A surface made of short side chains and flexible amides poses an awkward chemical problem for a binder. Alanine, serine and proline offer little to wrap around, while glutamine and arginine are already well solvated, so any partner must compensate them for the water they lose. The site considered here is of this kind, a short helix flanked by loops and a strand. It belongs to a molybdopterin-dependent oxidoreductase-like protein from Antricoccus suffuscus, and the sequence may represent just one domain of that protein.

The target sequence is: MYGAWQPGVTFALGELDPNFGNNPAVLTTVAGHLALVVPADTTILRDVWDVRRIDVSVSAAQPVTAAPGSLVVDNGSRTATLSAQQLASLPQQSQQVAFSAGGAPETHTEAGPTLRDVLSAAGLWPLSTTSVTAVGSDGYAAAVTPAEATLGGRPLLISLREDGQPLAQPRLITKGDIKGGRYVSNTVVLDVATKPLF

The binder is a nanobody of 121 residues, which starts as: QVQLVESGGGLVQAGGSLRLSCAASGFTSDKYVTHWYRQAPGKEREWVAAIDADLGLIHYADSVKGRFTISRDNAKNTVYLQMNSLKPEDTAVYYCNVYEFLDDPYYDEYWGQGTQVTVSS

Backbone model:
């Protein structure tokens, strides 16, 4: 999303879709101009006033064979693999999350490092990171953005434990999502996108 | 069977130092990650530092970087937290936590009893 007087802001499609992640980013009008607002964010810095251009990107990342519990972090030119033991040595967060997947909400306790700390450990936390696509071993994928955590105030978690039990593969956790569509199970790849060089 | 015993807590004036110890016994694996957590009264438990002696990895919370040092004595199966330049906001019960890796990616989690650190102003 690009406005007339601010830098472009990247959103994951699941933030806009009420049937997928449903963390409401809302297209509306302000003084006769198209705007994107994110009322659930802790700041207004993801709000885009006078939207004039929307660029759409799609990840082509595929699952890879990796050691059990490991994550491949790839930005197209550089690849790093973090083992289960490396992930467990990162700062650990614990969150209670609730989401609905077509029935009654399910509540879980998820524990592991933040996405930020995982990217940093892989050497891939530049200011130019715009989005991350988590890809599961079965090819299921969902996108998130670092801005959701930093500007939006909703930490993104790479969970290693669920309800006190170690996971065979990490799970992406998007606390605040109403639906579980972005909770990528058995994550094997983080496909990292960066800003163009303009 | 697995036991973690914290020690080295106490009362200290601001600007002072303490060294906490986490003595471990009963592990069947030599692959484990040791964490320190702390919890002040009425607050959520806060992660402080981690050491993975097997991989040589060390991490600190931003609030303690440059003041705290985590280290390990393999011969004694003991992890230390050297706390320098202590502040009143460091007052908490400090807990040792260990992830013992059995078969990757699975691990068991253990907690010590905690040791009180009190920093007077």
């Amino acid at each position: 999303m690009y406005g007339a007087w601010q830098p472009g802001v990247t959103f994951a499609l699941g933030e806009l879709d009420p049937n997928f992640g449903n963390n409401p980013a809302v297209l509306t009008t302000v003084a006769g101009h198209l705007a994107l607002v994110v009322p659930a964010d802790t700041t207004i810095l993801r709000d885009v006033w006078d939207v004039r251009r929307i660029d759409v990107s799609v990840s082509a990342a595929q699952p890879v064979t990796a050691a059990p519990g490991s994550l491949v972090v790839d930005n197209g030119s550089r690849t790093a693999t973090l083992s289960a033991q490396q992930l467990a040595s990162l700062p650990q967060q614990s969150q209670q999350v609730a989401f609905s997947a077509g029935g009654a909400p399910e509540t879980h306790t998820e524990a592991g490092p933040t996405l930020r700390d995982v990217l940093s450990a892989a050497g891939l936390w530049p200011l130019s990171t715009t989005s991350v696509t988590a890809v599961g071993s079965d090819g299921y994928a969902a996108a998130v953005t670092p801005a959701e955590a930093t500007l939006g105030g909703r930490p993104l978690l790479i969970s290693l434990r669920e309800d006190g039990q170690p996971l065979a593969q990490p799970r992406l956790i998007t606390k605040g999502d109403i639906k579980g569509g972005r909770y990528v199970s058995n994550t094997v790849v983080l496909d990292v996108a960066t800003k163009p060089l303009f | 069977q697995v036991q973690l015993v914290e020690s080295g807590g106490g009362l200290v004036q601001a600007g002072g130092s303490l060294r906490l110890s986490c003595a471990a016994s009963g592990f069947t694996s030599d692959k484990y990650v040791t964490h320190w957590y702390r919890q002040a009264p009425g607050k959520e438990r806060e992660w402080v530092a981690a050491i993975d002696a097997d991989l040589g990895l060390i991490h600190y919370a931003d609030s303690v970087k440059g003041r705290f040092t985590i280290s390990r004595d393999n011969a004694k199966n003991t992890v230390y937290l050297q706390m320098n330049s202590l502040k009143p906001e460091d007052t908490a019960v400090y807990y040792c936590n260990v992830y013992e890796f059995l078969d990757d990616p699975y691990y068991d989690e253990y907690w010590g009893q905690g040791t009180q650190v009190t920093v007077s102003s």

Residues are numbered sequentially along each chain, without an antibody numbering scheme. Every structure here is modeled, and every verdict on binding is a prediction drawn from the modeled interface, with nothing measured.

In the starting model, the binder's CDR1 and CDR2 lie against the target helix around Q85 to S89, and its framework W47 rests on target P91. CDR3 touches the same helix and extends to target P68, G69, R161 and A168. Each design is compared with the parent sequence, meaning the best one found up to that point.

The first design combines A50->M and D54->E in CDR2. Binder A50 only grazes target S89, while D54 forms a hydrogen bond with target Q85. The pair is predicted to bind far worse, and no reliable binding geometry emerges. Methionine may be too large for the space beside the helix, or the longer glutamate may misplace its carboxylate, but the two effects cannot be separated. The parent sequence is kept.

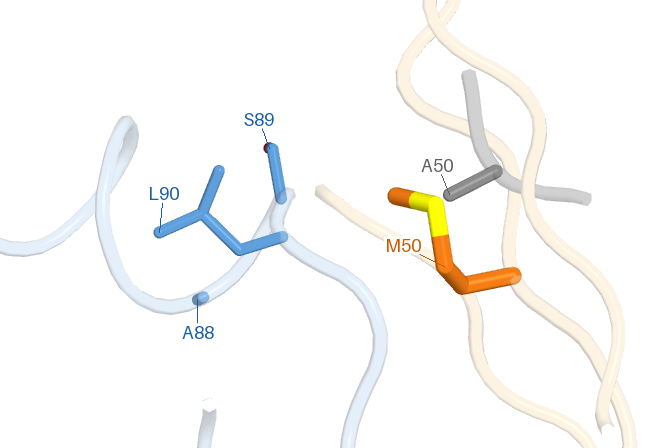
A50->M is shown near target A88, S89 and L90, with the old side chain in gray, the new one in orange and the target's residues in blue. Throughout, dashed lines are the polar contacts of just the one model drawn; the text counts only contacts that most of the models share.

Further along CDR2, L57->S replaces a leucine that lies against target Q86 and S89. The swap is predicted to be harmless, leaving the design about level with the parent sequence. Serine retains only a faint contact with S89, which suggests that the leucine's packing contributes little overall. With nothing gained, the swap is not carried forward.

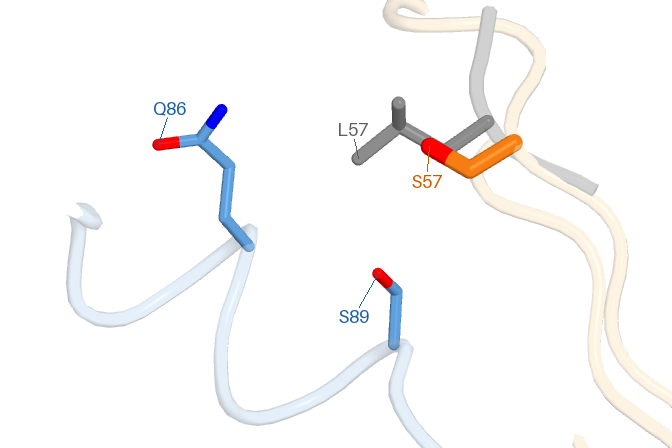
L57->S is shown with target Q86 and S89.

In CDR3, F101->L exchanges the aromatic ring that covers target A84, Q85 and A88 for a branched aliphatic group. This design comes out far behind in the prediction and has no dependable placement on the target. The two alanines leave a shallow patch on the helix, and a broad, flat ring probably covers it in a way that leucine cannot.

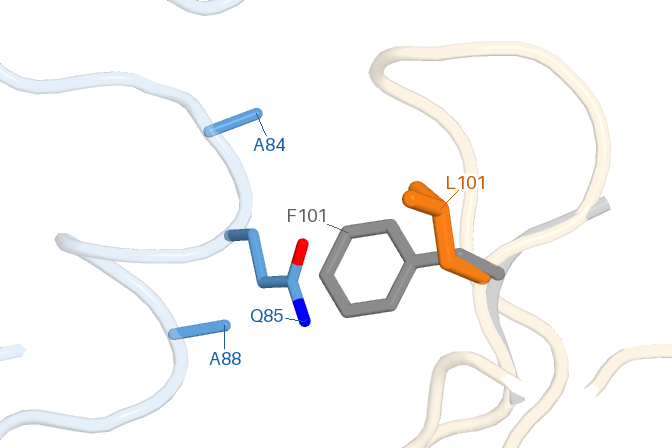
F101->L is shown against target A84, Q85 and A88.

F101->V puts a shorter, beta-branched residue in place of the same ring over A84, Q85 and A88. It too is expected to hurt badly, again without a trustworthy model of the complex. Both replacements are nonpolar, so hydrophobicity alone appears insufficient, and the reach or shape of phenylalanine is the likelier requirement. F101 stays.

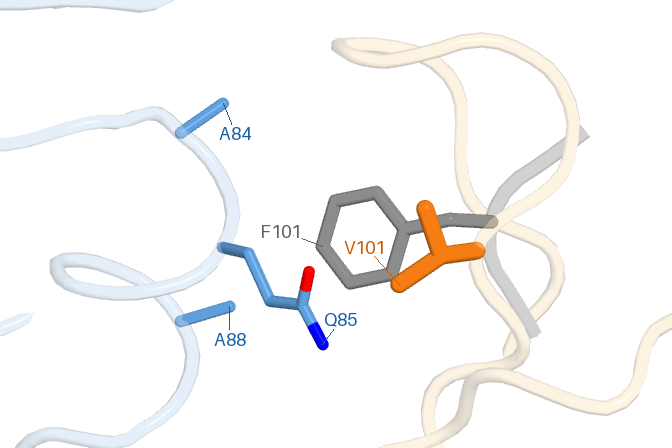
F101->V is shown beside target A84, Q85 and A88.

The next design pairs D52->E in CDR2 with Y99->D in CDR3. Binder D52 lies against target Q85 and hydrogen bonds to it, while Y99 contacts target A88 and Q92. Together the swaps are predicted to be very harmful, and the binder finds no convincing position. One lengthens a hydrogen-bonding side chain and the other puts a charge where a ring was packed. Either could be responsible, and neither is retained.

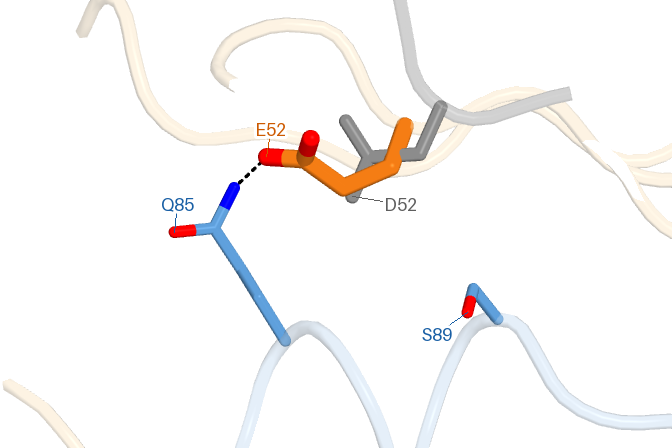
D52->E, one of the two swaps, is shown with target Q85 and S89.

Y106->G removes the whole side chain of a CDR3 tyrosine that rests on target A168. Predicted binding is essentially unchanged. Glycine just brushes target P68, and binder P105 loses its contacts with G69 and A168, while binder V33 gains one with A88 and Y99 with R161. The ring thus seems dispensable, perhaps because small shifts elsewhere offset its loss. The parent sequence stands.

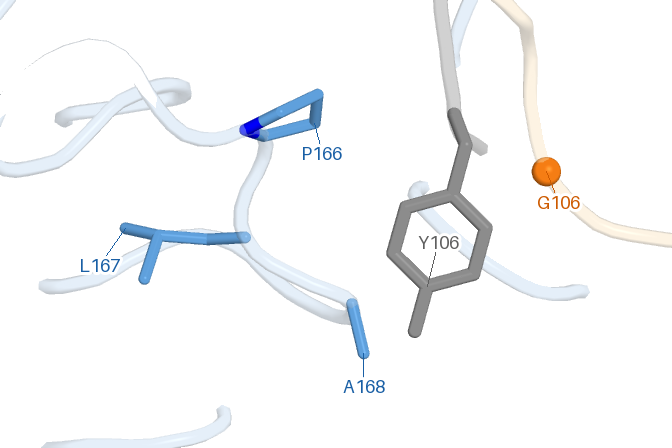
Y106->G is shown alongside target P166, L167 and A168.

V33->R in CDR1 is then combined with P105->F in CDR3. The valine sits against target S89, and the proline against target P68, G69 and A168. This design is predicted to bind much worse, and its orientation on the target is left uncertain. Both new residues are considerably larger, so crowding is plausible at either place, and losing proline may also loosen the loop. Both swaps are discarded.

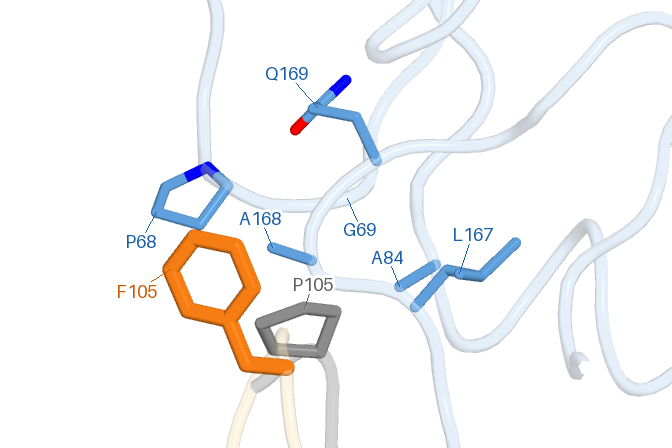
P105->F is shown near target P68, G69, A84, L167, A168 and Q169, with the variant laid onto the earlier design's pose.

D52->E now appears alone, lengthening the aspartate that contacts and hydrogen bonds to target Q85. The design falls far behind in the prediction, with no credible arrangement of the complex. Since the charge is preserved, the extra methylene probably pushes the carboxylate out of position or crowds the helix. This swap would be enough to account for the earlier result with Y99->D, whose own effect remains unknown.

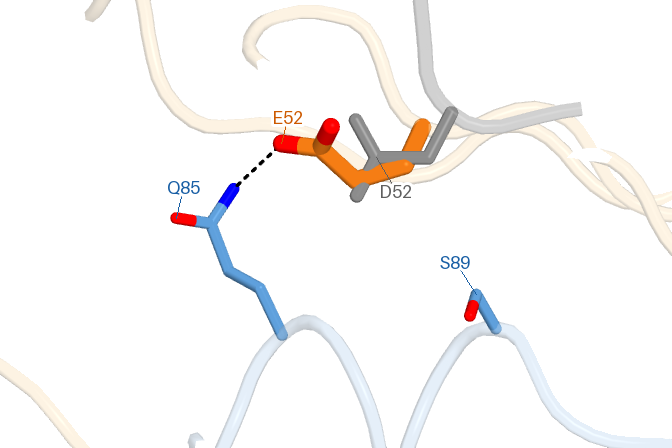
D52->E, made alone, is shown beside target Q85 and S89.

L57->I substitutes an isomer for the leucine lying on target Q86 and S89. The design is predicted to bind better. Isoleucine keeps the contact with S89 but not the one with Q86, and binder D52 no longer packs against Q85, although their hydrogen bond remains. These contacts do not explain the gain. Beta-branching may steady this part of CDR2, which would be compatible with serine offering no advantage. The design becomes the parent sequence.

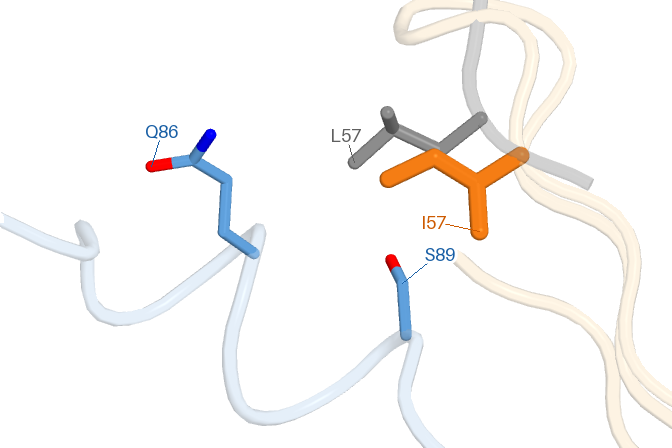
L57->I is shown with target Q86 and S89.

On that background, L55->Q makes a polar residue of the CDR2 leucine that lies across target Q85 and Q86. The swap is expected to hurt severely. Glutamine makes no lasting contact with the target, and the hydrogen bonds from binder D52 to S89 and from D54 to Q85 disappear, as does the packing of I57 on S89. New contacts of binder V33 with A88, H59 with S89 and Y106 with A168 do not compensate. Leucine probably covers the methylene groups of the target glutamines and helps hold its neighbors in place, so it is retained.

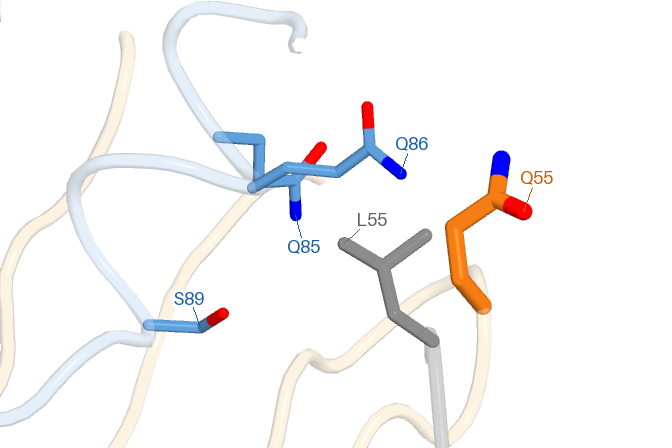
L55->Q is shown near target Q85, Q86 and S89.

D104->E lengthens a CDR3 aspartate that has only a glancing contact with target P68. This design comes out ahead in the prediction. Glutamate still skims P68 and also reaches S83, A84 and Q85, though only lightly. The added length may help at this roomier edge of the interface, but such faint contacts give no firm explanation. E104 joins I57 in the parent sequence.

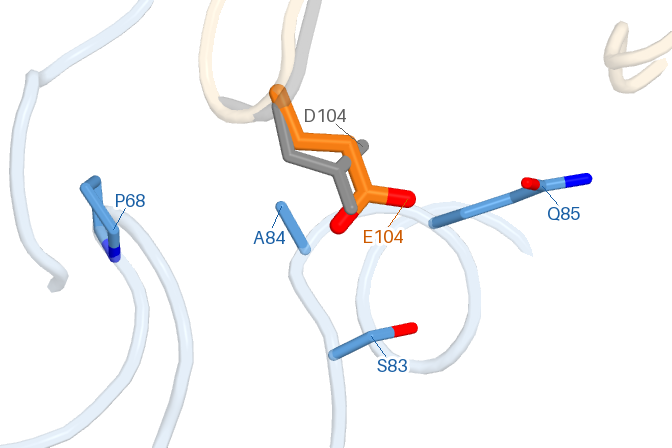
D104->E is shown with target P68, S83, A84 and Q85.

Two CDR3 swaps, P105->S and E109->I, are made together. Binder P105 rests on target P68, G69 and A168, while E109, salt-bridged to target R161 at the start, only skirts R161 and G164 in the current parent sequence. The combination is predicted to be strongly harmful and yields no reliable complex. Serine may make the loop too flexible, and isoleucine removes a negative charge near the arginine. Their shares are unknown, and both are dropped.

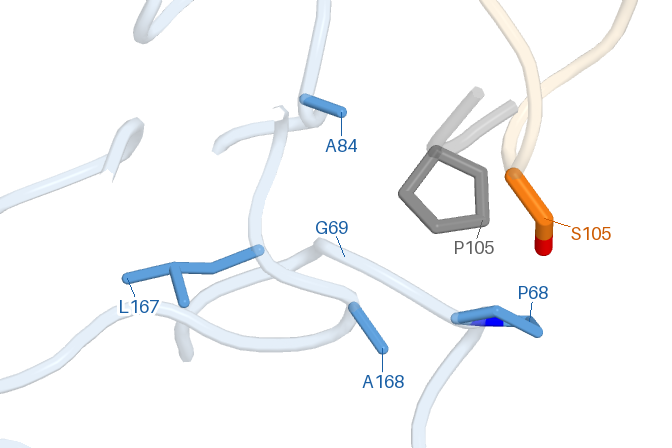
P105->S is shown near target P68, G69, A84, L167 and A168, with the variant laid onto the earlier design's pose.

D52->V places a nonpolar side chain where the aspartate now hydrogen bonds to both target Q85 and S89. The design is predicted to bind far worse, and no clear binding mode is found. Valine is compact but its side chain cannot accept hydrogen bonds. Taken with the glutamate result, this suggests that the position needs both the polarity and the short reach of aspartate, which is kept.

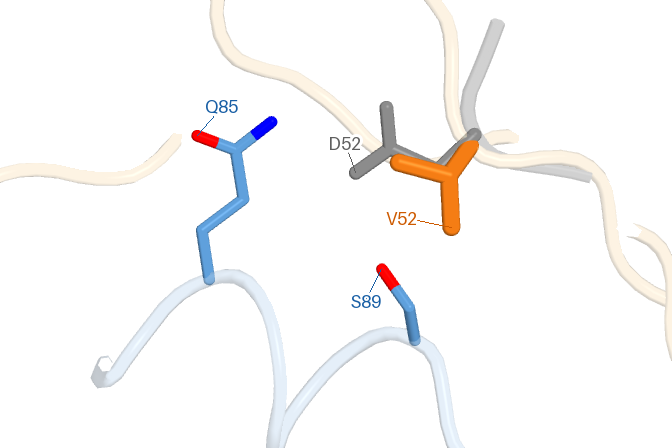
D52->V is shown by target Q85 and S89, with the variant laid onto the earlier design's pose.

V33->L is paired with Y106->F. Binder V33 sits against target S89, and Y106 at this stage hardly reaches target A168. The design ends up far behind in the prediction, without a dependable fit, and is set aside. Because an earlier parent sequence tolerates the loss of the entire side chain at 106, suspicion falls on leucine crowding the helix. That reading agrees with the design containing V33->R, although neither isolates position 33.

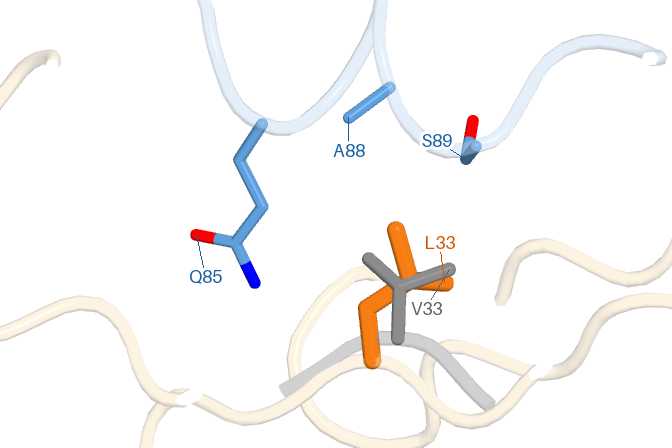
V33->L, one of the two swaps, is shown with target Q85, A88 and S89.

Y99->L and Y107->F each replace a CDR3 tyrosine. In the parent sequence both lie against target R161, and Y107 also hydrogen bonds to it and contacts target P166. The pair is predicted to be helpful. L99 keeps the contact with R161, while F107 gives up the hydrogen bond and packs against L160 as well as R161 and P166. Nonpolar contact with this patch, presumably including the arginine's aliphatic stem, may be worth more than the lost bond. Neither swap can be credited alone, and both enter the parent sequence.

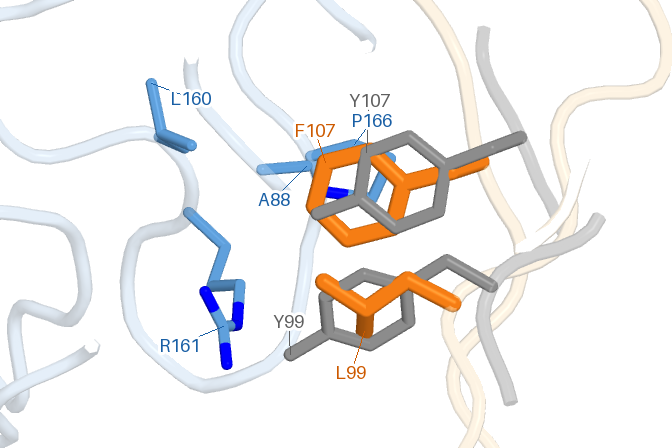
Y99->L and Y107->F are shown with target A88, L160, R161 and P166.

L55->P introduces proline in place of the leucine covering target Q85 and Q86. The design is predicted to bind worse. Proline has no persistent contact with the target, binder D52 loses its hydrogen bonds to Q85 and S89, and D54 loses its bond to Q85. Binder E104 gains packing on A84 and a hydrogen bond to the backbone of Q85, which may soften the loss. As with glutamine, removing leucine appears to unsettle the adjacent polar contacts, and the swap is rejected.

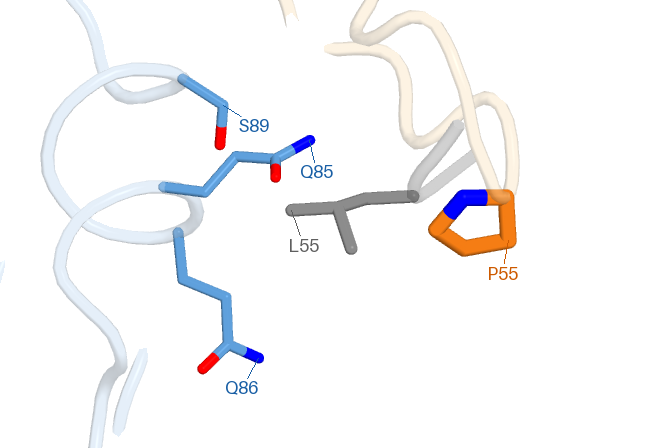
L55->P is shown near target Q85, Q86 and S89.

The best design overall therefore carries L57->I, Y99->L, D104->E and Y107->F. It is predicted to bind far better than the starting nanobody, and its interface is modeled with confidence.

Its sequence is: QVQLVESGGGLVQAGGSLRLSCAASGFTSDKYVTHWYRQAPGKEREWVAAIDADLGIIHYADSVKGRFTISRDNAKNTVYLQMNSLKPEDTAVYYCNVLEFLDEPYFDEYWGQGTQVTVSS

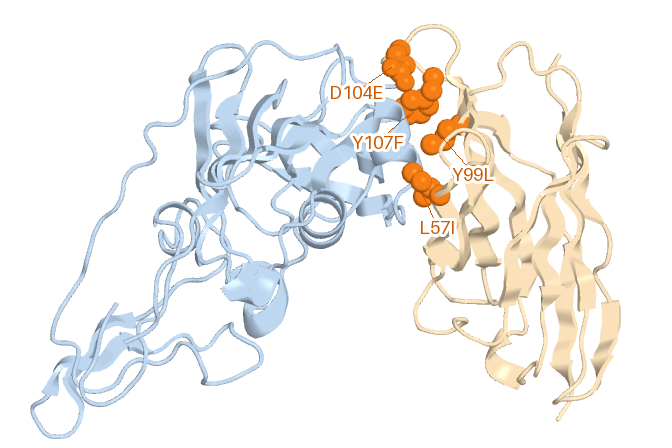
The whole final complex is shown with the target in pale blue, the binder in pale orange and the side chains that differ from the start as orange spheres.

On this target, the predictions favor a close fit to the helix from A84 to S89. The clearest needs on the binder are an aromatic ring at 101 over target A84, Q85 and A88, a short carboxylate at 52 bonding to Q85 and S89, and a leucine at 55 across Q85 and Q86. Binder D54 adds a hydrogen bond to Q85, and V33 and P105 provide compact packing, though these are changed only in pairs. H35, bonded to the backbone of target A88, and W47 and H59, against P91, belong to the modeled interface but are untested.

Around that core, the predictions favor isoleucine at 57 beside target S89, glutamate at 104, and leucine at 99 together with phenylalanine at 107 on the patch around R161, which also forms a salt bridge with binder E109. The ring at 106 appears optional. They argue against smaller aliphatic residues at 101, a longer or nonpolar side chain at 52, glutamine or proline at 55 and, more tentatively, added bulk at 33 or the loss of proline at 105.